# A nanobody on a response regulator: reading the interface one step at a time

## The starting design and how it sat

The target was a response regulator from Nostocaceae, possibly one domain of a longer protein. The binder was a nanobody, a single antibody domain that usually grips its target through three loops, CDR1 to CDR3.

Target sequence: MVDTRIFIVEDEILVAREIEGHLHSLGYHVVGIAASGETALEQIAELQPNLVLVDIVLKGEQDGIAVAQQVRDRFDIPVVYLTAYVDAPTLERAKRTYPFGYILKPGLFHSKKLLKCV

Starting binder sequence: QVQLVESGGGSVQAGGSLRLSCAASGRSISDYTMAWFRQAPGKERENVAVIHRSGPITYYAESVKGRFTISRDNAKNTVYLQMNSLKPEDTAVYYCAADGAEYFIPLHPLFLDYWGQGTQVTVSS

Predicted starting complex, target first:
């Protein structure tokens, strides 16, 4: 089995830790968590994950879509969005970054899907 | 488990319409997120449209938005793709695909576990 190294971008730390715990129990390896886009991009450059999970809605100057675009453009790493609910214009922006899919918070997603990203 | 068979493909002139059908058997499509993908010669398979298992959430590729409509009929266990205002660039083999994961909307082909054999659509200028 290929070791999937996941980076999480989520500004609510308790949510990020819950996702990390869930992924760990399913055999994934979370290599980092960041609460902001700038910190995320610096750490992704260093850690070289093979998958990035990013919340569409992030507090701060960059939203999750801007982060995902840069992850794709600068590192060519697959992105899966974390989303609870978004309006139609936000969804249209997200589609243009060509994400691999969306995980719908707060539910549990089927874990085997992320293995396919590597 | 689920078996998918596409139909309704064919040749049509630009500006025309076609309706593709994807008949499912073995399992109810109500348990699956359903999708249409297409593959033109020499190109990678790309997402065209997705309809989430919980409906009515739908997603469309930008190149087909406003021209194509995905729908499902759970009673007939069938998914449709209505394709209007067809262009030569729409020429491809069209595939129906399914995924049973909850809380996930698959957009990349790697995330779809079940596939039909495909149906050819050819749009001439």
């Amino acid at each position: 089995m290929v070791d999937t190294r996941i980076f999480i971008v989520e500004d609510e730390i308790l949510v990020a830790r819950e996702i990390e715990g869930h992924l760990h129990s399913l055999g994934y390896h979370v290599v980092g968590i960041a609460a902001s886009g700038e910190t995320a991009l610096e750490q992704i450059a260093e850690l070289q994950p093979n998958l990035v999970l990013v919340d569409i809605v992030l507090k701060g100057e960059q939203d999750g879509i801007a982060v995902a675009q840069q992850v794709r453009d600068r590192f060519d790493i697959p992105v899966v969005y974390l989303t609870a609910y978004v309006d139609a214009p936000t969804l249209e922006r997200a589609k243009r970054t060509y994400p691999f899919g969306y995980i719908l918070k707060p539910g549990l997603f089927h874990s085997k899907k992320l293995l396919k990203c590597v | 488990q689920v078996q998918l068979v596409e139909s309704g493909g064919g040749s049509v002139q630009a500006g025309g319409s076609l309706r593709l059908s994807c008949a499912a058997s073995g399992r109810s499509i109500s348990d699956y997120t359903m999708a249409w993908f297409r593959q033109a010669p020499g190109k990678e398979r790309e997402n065209v449209a997705v309809i989430h298992r919980s409906g009515p959430i739908t997603y469309y590729a930008e190149s087909v938005k406003g021209r194509f409509t995905i729908s499902r009929d759970n009673a007939k266990n069938t998914v449709y793709l209505q394709m209007n205002s067809l262009k030569p660039e729409d020429t491809a083999v069209y595939y129906c695909a399914a995924d049973g994961a909850e809380y996930f909307i698959p957009l990349h082909p790697l995330f779809l576990d079940y596939w039909g054999q495909g149906t050819q659509v050819t749009v001439s200028s």

CDR3 did most of the work. Its F104, I105, L107 and H108 ran along the target's P99–I103 stretch, and the backbones of I105, L107 and H108 hydrogen-bonded with those of Y102 and F100. Further along, L110 and F111 met a target helix at K116, K113 and C117. The binder's acids D99 and D113 formed salt bridges there, D99 with K113 and D113 with both K113 and K116. CDR2 added lighter contacts: H52 on L104 and Y59 on K95. Nearby, the binder's K65 paired with the target's E92, while its E62 sat uncomfortably close to that same acid.

All structures and outcomes here were computed, judged from predicted models of the interface; none was measured.

Each step below was tried on the parent, meaning the best design so far.

## Along CDR3, with a first look at CDR2

Step 1 was L110->I. L110 sat late in CDR3, its side chain against the target's K116 and its backbone hydrogen-bonded to the same residue. The substitution was predicted to improve binding, so I110 entered the parent. It kept both contacts and added F100, though F104 lost its contact with G101. Isoleucine is as greasy as leucine but shaped differently, and the extra nonpolar contact probably helped.

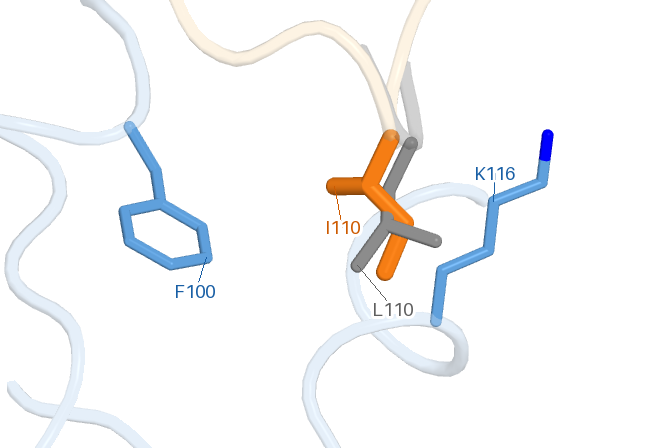
Gray L110 and orange I110 of the binder, with target residues F100 and K116 in blue. Dashes in these pictures mark polar contacts in a single prediction; the description keeps to bonds found in a majority of the models.

Step 2 combined Y59->F / L107->P. Y59, in CDR2, only grazed the target's L91. L107, in mid-CDR3, lay on G101 and Y102 and paired backbone to backbone with F100. The pair was a far poorer predicted binder, and the parent stood. The model gave no trustworthy placement for either new residue. Proline restricts backbone hydrogen bonding, a plausible cause, but this step could not separate the two changes.

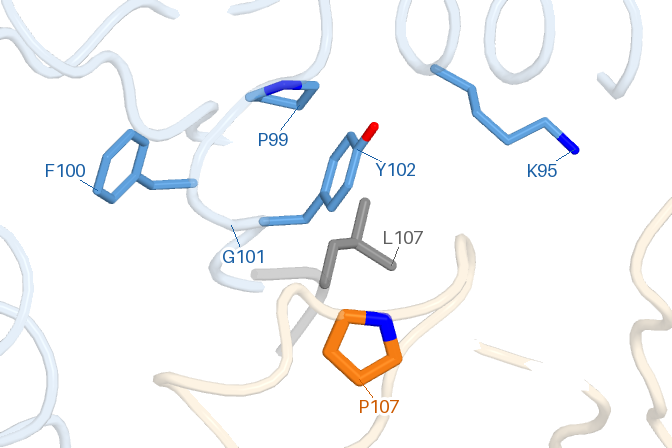
The L107->P substitution beside target residues K95, P99, F100, G101 and Y102.

Step 3 was F111->W. F111 packed against the target's F100, K113, L114 and C117, and its backbone hydrogen-bonded to K113. Tryptophan is also aromatic, but larger. It was predicted to impair binding severely, and the parent was kept. No reliable contacts could be read for W111; the likeliest reason is that the site had no room for the added bulk.

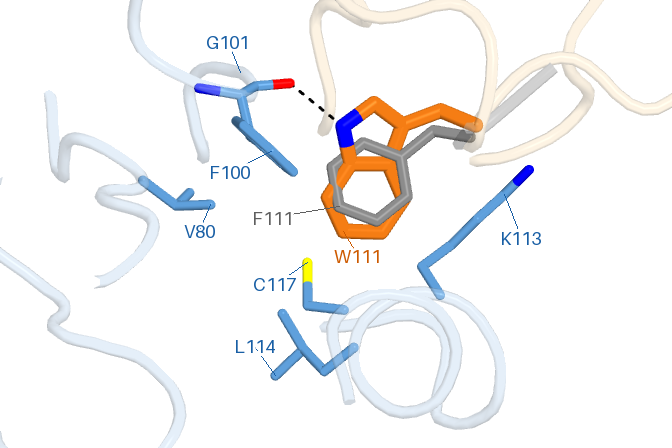
The F111->W substitution, with target residues V80, F100, G101, K113, L114 and C117.

Step 4 brought L107->W / I110->E. L107 held its place on G101 and Y102, with its backbone paired to F100; I110 covered F100 and K116. This double change made a much poorer predicted binder, and the parent went on unchanged. Neither new residue settled into a dependable position. A bulky ring at one site and a charge at a partly greasy one could each have hurt, and the step does not say which did.

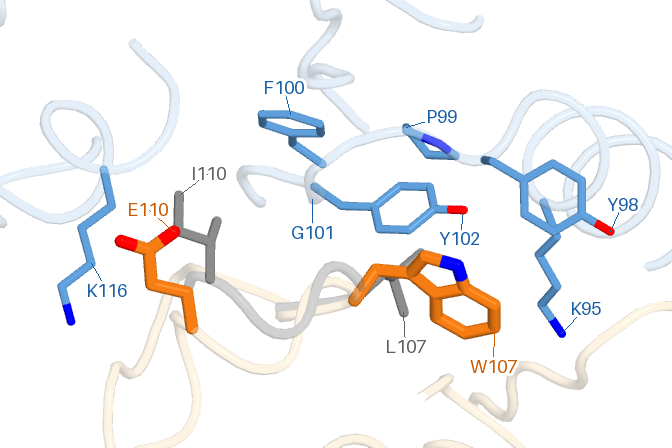
The L107->W / I110->E pair, with target residues K95, Y98, P99, F100, G101, Y102 and K116.

Step 5 was F104->I / I105->F, which moved the aromatic ring one place along. F104 packed on the target's Y102, I103, F109 and K113. I105 touched Y102 and L104, and its backbone paired with Y102. Binding was predicted to be heavily impaired, so the parent remained. With no confident arrangement to inspect, the inference is modest: these neighbors probably faced different surroundings, and their side chains were not interchangeable.

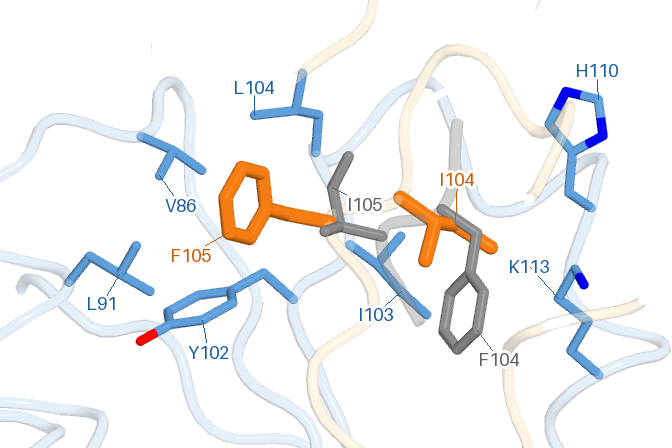
The F104->I / I105->F pair, with target residues V86, L91, Y102, I103, L104, H110 and K113.

Step 6 paired F111->Y / D113->Y. F111 lay among F100, K113, L114 and C117, while D113 held its salt bridges to K113 and K116. The result was a far poorer predicted binder, and both substitutions were dropped. The interface could not be modelled with confidence. Tyrosine puts a polar hydroxyl at 111 and removes a negative charge at 113; either might matter, and the blame cannot be divided.

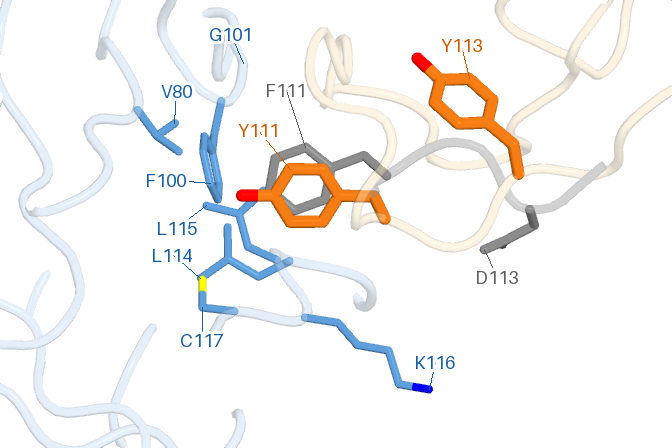
The F111->Y / D113->Y pair, with target residues V80, F100, G101, L114, L115, K116 and C117.

## CDR2 and CDR1

Step 7 moved to CDR2 with G55->L / Y59->F. G55 had no steady contact with the target, and Y59 still only brushed L91. Together they gave a better predicted binder, and both were carried forward. F59 now packed on L91, K95 and Y102, while L55 just reached L104. Losing the tyrosine's hydroxyl may have suited the greasy side of this patch, but G55->L came along too, so the credit stays shared.

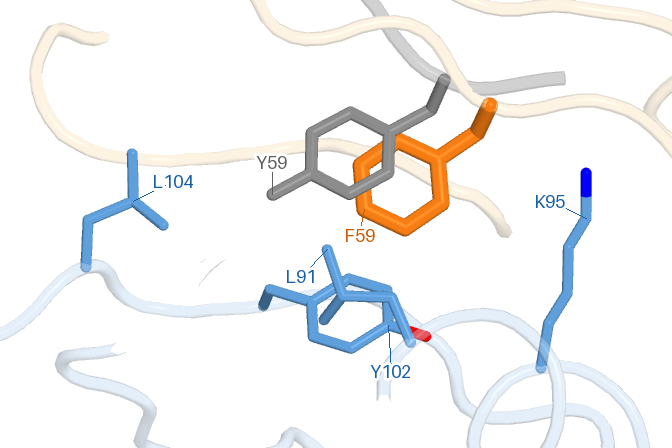
The Y59->F substitution, with target residues L91, K95, Y102 and L104.

Step 8 turned to CDR1 with S28->T. S28 made no steady contact with the target. The swap was predicted to leave binding about as it was, and the parent was retained. T28 made no steady contact either, which fits a small change, polar for polar, away from the interface.

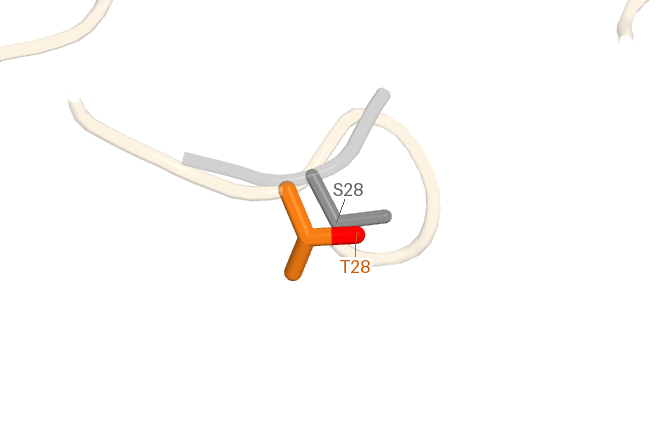
The S28->T substitution, with no target residue close enough to be drawn.

Step 9 joined F59->M / D113->R. F59 covered L91, K95 and Y102; D113 bridged K113 and K116. Here a negative charge facing two lysines became a positive one. Even so, predicted binding was essentially unchanged, and the parent stayed. M59 kept L91 and Y102 but lost K95, and R113 had no steady contact. D99 lost its salt bridge with K113. Y103 gave up L108 for S111, and F104 gave up F109 for L115. Gains and losses may have balanced, though the contacts do not prove it.

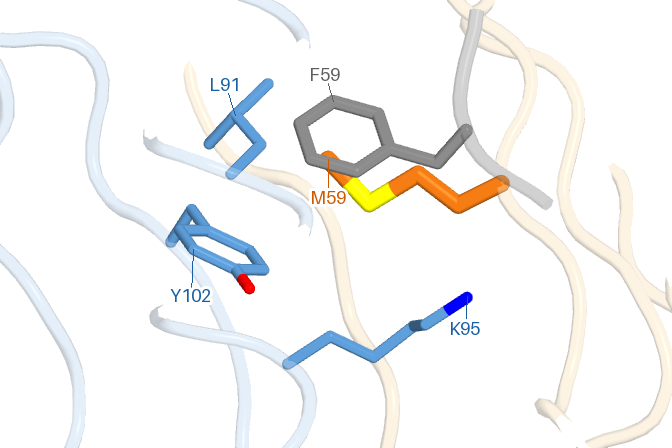
The F59->M substitution, with target residues L91, K95 and Y102.

## The middle of CDR3: L107

Step 10 was L107->T. In the parent, L107 lay against P99, G101 and Y102, its backbone paired with F100. Threonine is smaller and carries a hydroxyl. It was a poorer predicted binder, and leucine was kept. T107 held the backbone pairing and Y102, and its side chain hydrogen-bonded to the backbone of P99, F100 and G101. Those new bonds apparently did not repay the lost greasy contact.

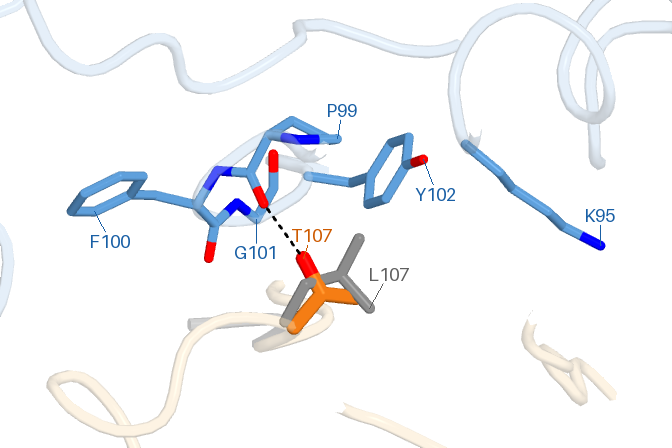
The L107->T substitution, with target residues K95, P99, F100, G101 and Y102.

Step 11 was L107->P, this time alone, against the same P99, G101 and Y102 contacts and the backbone pairing with F100. Binding was predicted to be strongly impaired, and the parent held. P107 still packed on F100, G101 and Y102, but the backbone pairing was gone, as was a backbone hydrogen bond from the binder's Y60 to K95. Since side-chain contact survived, the lost pairing is the likelier culprit.

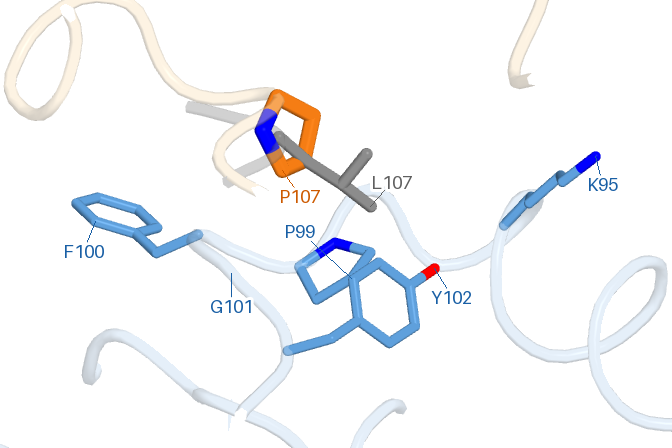
The L107->P substitution on its own, with target residues K95, P99, F100, G101 and Y102.

## The end of CDR3, and its anchors

Step 12 was F111->L / L112->M. F111 packed on V80, F100, K113, L114 and C117; L112 had no steady contact. The pair was a far better predicted binder, and both substitutions joined the parent. L111 touched fewer residues, keeping F100, K113 and C117, with its backbone hydrogen-bonded to K113. M112 still touched nothing steadily, and E62 no longer crowded E92. A smaller greasy side chain may have fitted more easily, but contact counts alone do not explain the gain, and L112->M was never tested apart.

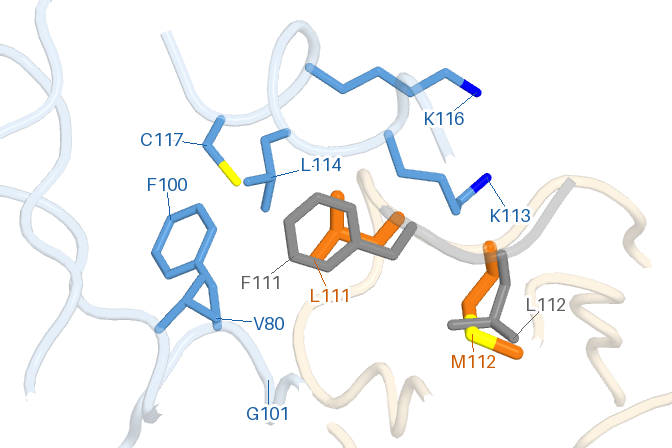
The F111->L / L112->M pair, with target residues V80, F100, G101, K113, L114, K116 and C117.

Step 13 was D99->S / L111->F. D99 packed on K113 and formed a salt bridge with it; L111 lay on F100, K113 and C117. The outcome was a much poorer predicted binder, and the parent was unchanged. The whole pose shifted. S99 had no steady contact, and F111 packed on V80 and F100. Contacts from I57 to V86, E62 to R96 and Y103 to K105 were lost. Serine cannot replace the acid's charge, but the returning ring may also have contributed.

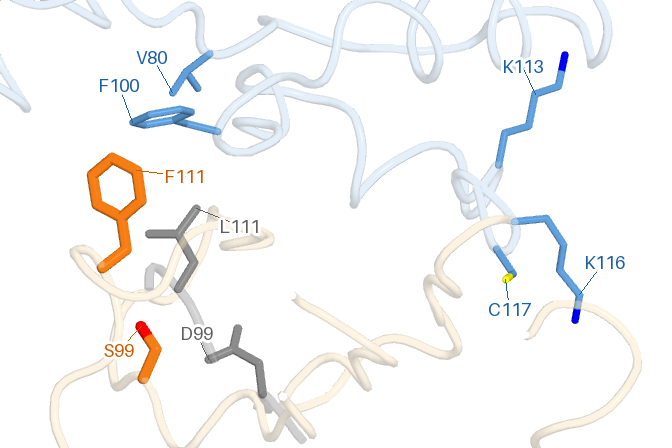
The D99->S / L111->F pair, with target residues V80, F100, K113, K116 and C117.

Step 14 was Y103->V. Y103 packed on K105 and L108, and its backbone paired with that of L104. Valine was predicted to impair binding badly, so tyrosine stayed. V103 merely skimmed Y102, the pairing with L104 vanished, F104 lost F109 and L107 lost P99. A small side chain probably could not cover what the large aromatic one had.

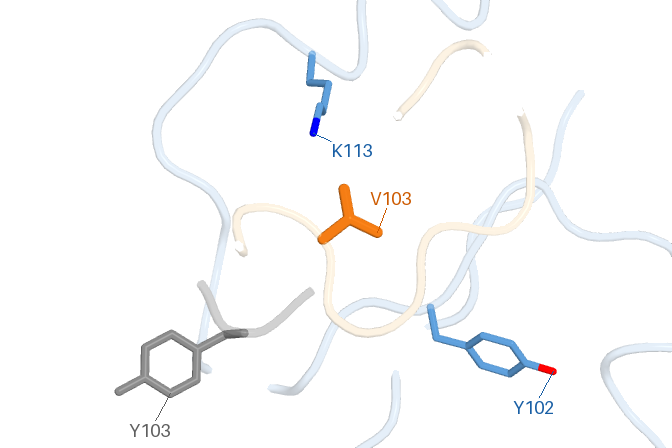
The Y103->V substitution, the old binder laid onto the new pose, with target residues Y102 and K113.

Step 15 returned to 107 with L107->D. L107 now packed on P99 and Y102, its backbone still paired with F100. Aspartate made a far poorer predicted binder, and the parent continued. No dependable pose emerged. A negative charge was probably a bad match for this largely greasy spot.

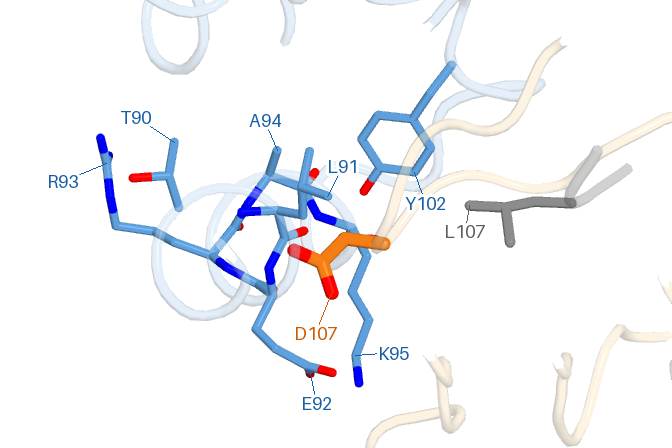
The L107->D substitution, laid onto the earlier design's pose, with target residues T90, L91, E92, R93, A94, K95 and Y102.

Step 16, L107->R, put a long, positive side chain against the same P99 and Y102. It too was predicted to impair binding greatly, and was not kept. R107 retained the backbone pairing and Y102 but lost P99, while Y103 lost K105. Preserving the backbone pairing was evidently not enough; the charge probably suited the site poorly.

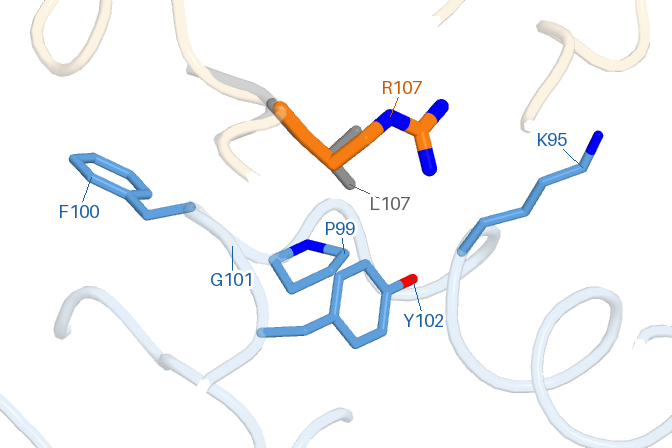
The L107->R substitution, with target residues K95, P99, F100, G101 and Y102.

Step 17 was D113->Y alone, replacing the acid that bridged K113 and K116. It was a far poorer predicted binder, and D113 stayed. Y113 only grazed K116; I110 lost K116, L107 lost P99, and Y103 traded K105 for G107. Lost charge pairing may have contributed, but step 9 lost it too without a predicted penalty, so the contacts leave the cause open.

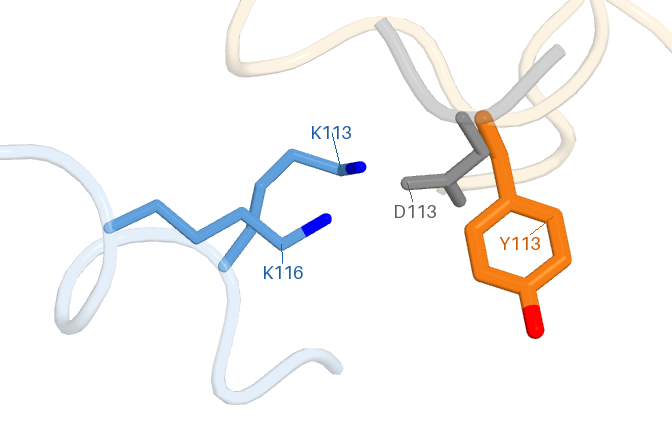
The D113->Y substitution, with target residues K113 and K116.

## The design that came through

The best design was the parent set at step 12, carrying G55->L, Y59->F, L110->I, F111->L and L112->M. It was a far better predicted binder than the start.

Final binder sequence: QVQLVESGGGSVQAGGSLRLSCAASGRSISDYTMAWFRQAPGKERENVAVIHRSLPITFYAESVKGRFTISRDNAKNTVYLQMNSLKPEDTAVYYCAADGAEYFIPLHPILMDYWGQGTQVTVSS

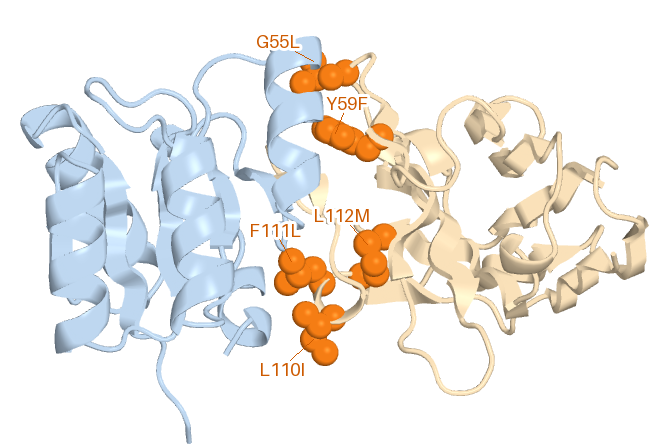
The whole final complex, target pale blue and binder pale orange, with the side chains that differ from the start as orange spheres.

## What this target wants from a binder

The predictions favor a CDR3 that lies along the target's P99–L104 stretch and pairs with its backbone. At 107 they favor leucine: threonine, proline, aspartate and arginine each did worse alone. At 103 they favor a large aromatic residue over valine. F104 and I105 are best left in that order, though they were only swapped together.

Near the target's K113, K116 and C117, isoleucine suited 110, and leucine looked best at 111. Tryptophan there was poor by itself; the evidence against tyrosine and phenylalanine, and for leucine, came from paired changes. Acids at 99 and 113 match the lysines. Avoid tyrosine at 113, but do not treat that acid as indispensable, since arginine was tolerated alongside F59->M. The case for D99 is likewise shared with L111->F.

In CDR2, a greasy side chain at 59 suits L91 and Y102: phenylalanine came in with a gain, methionine with no clear change, each in company. Position 28 offers little leverage. Above all, the predictions favor protecting the backbone pairing and the greasy contacts together, because keeping only one of them was not enough at 107.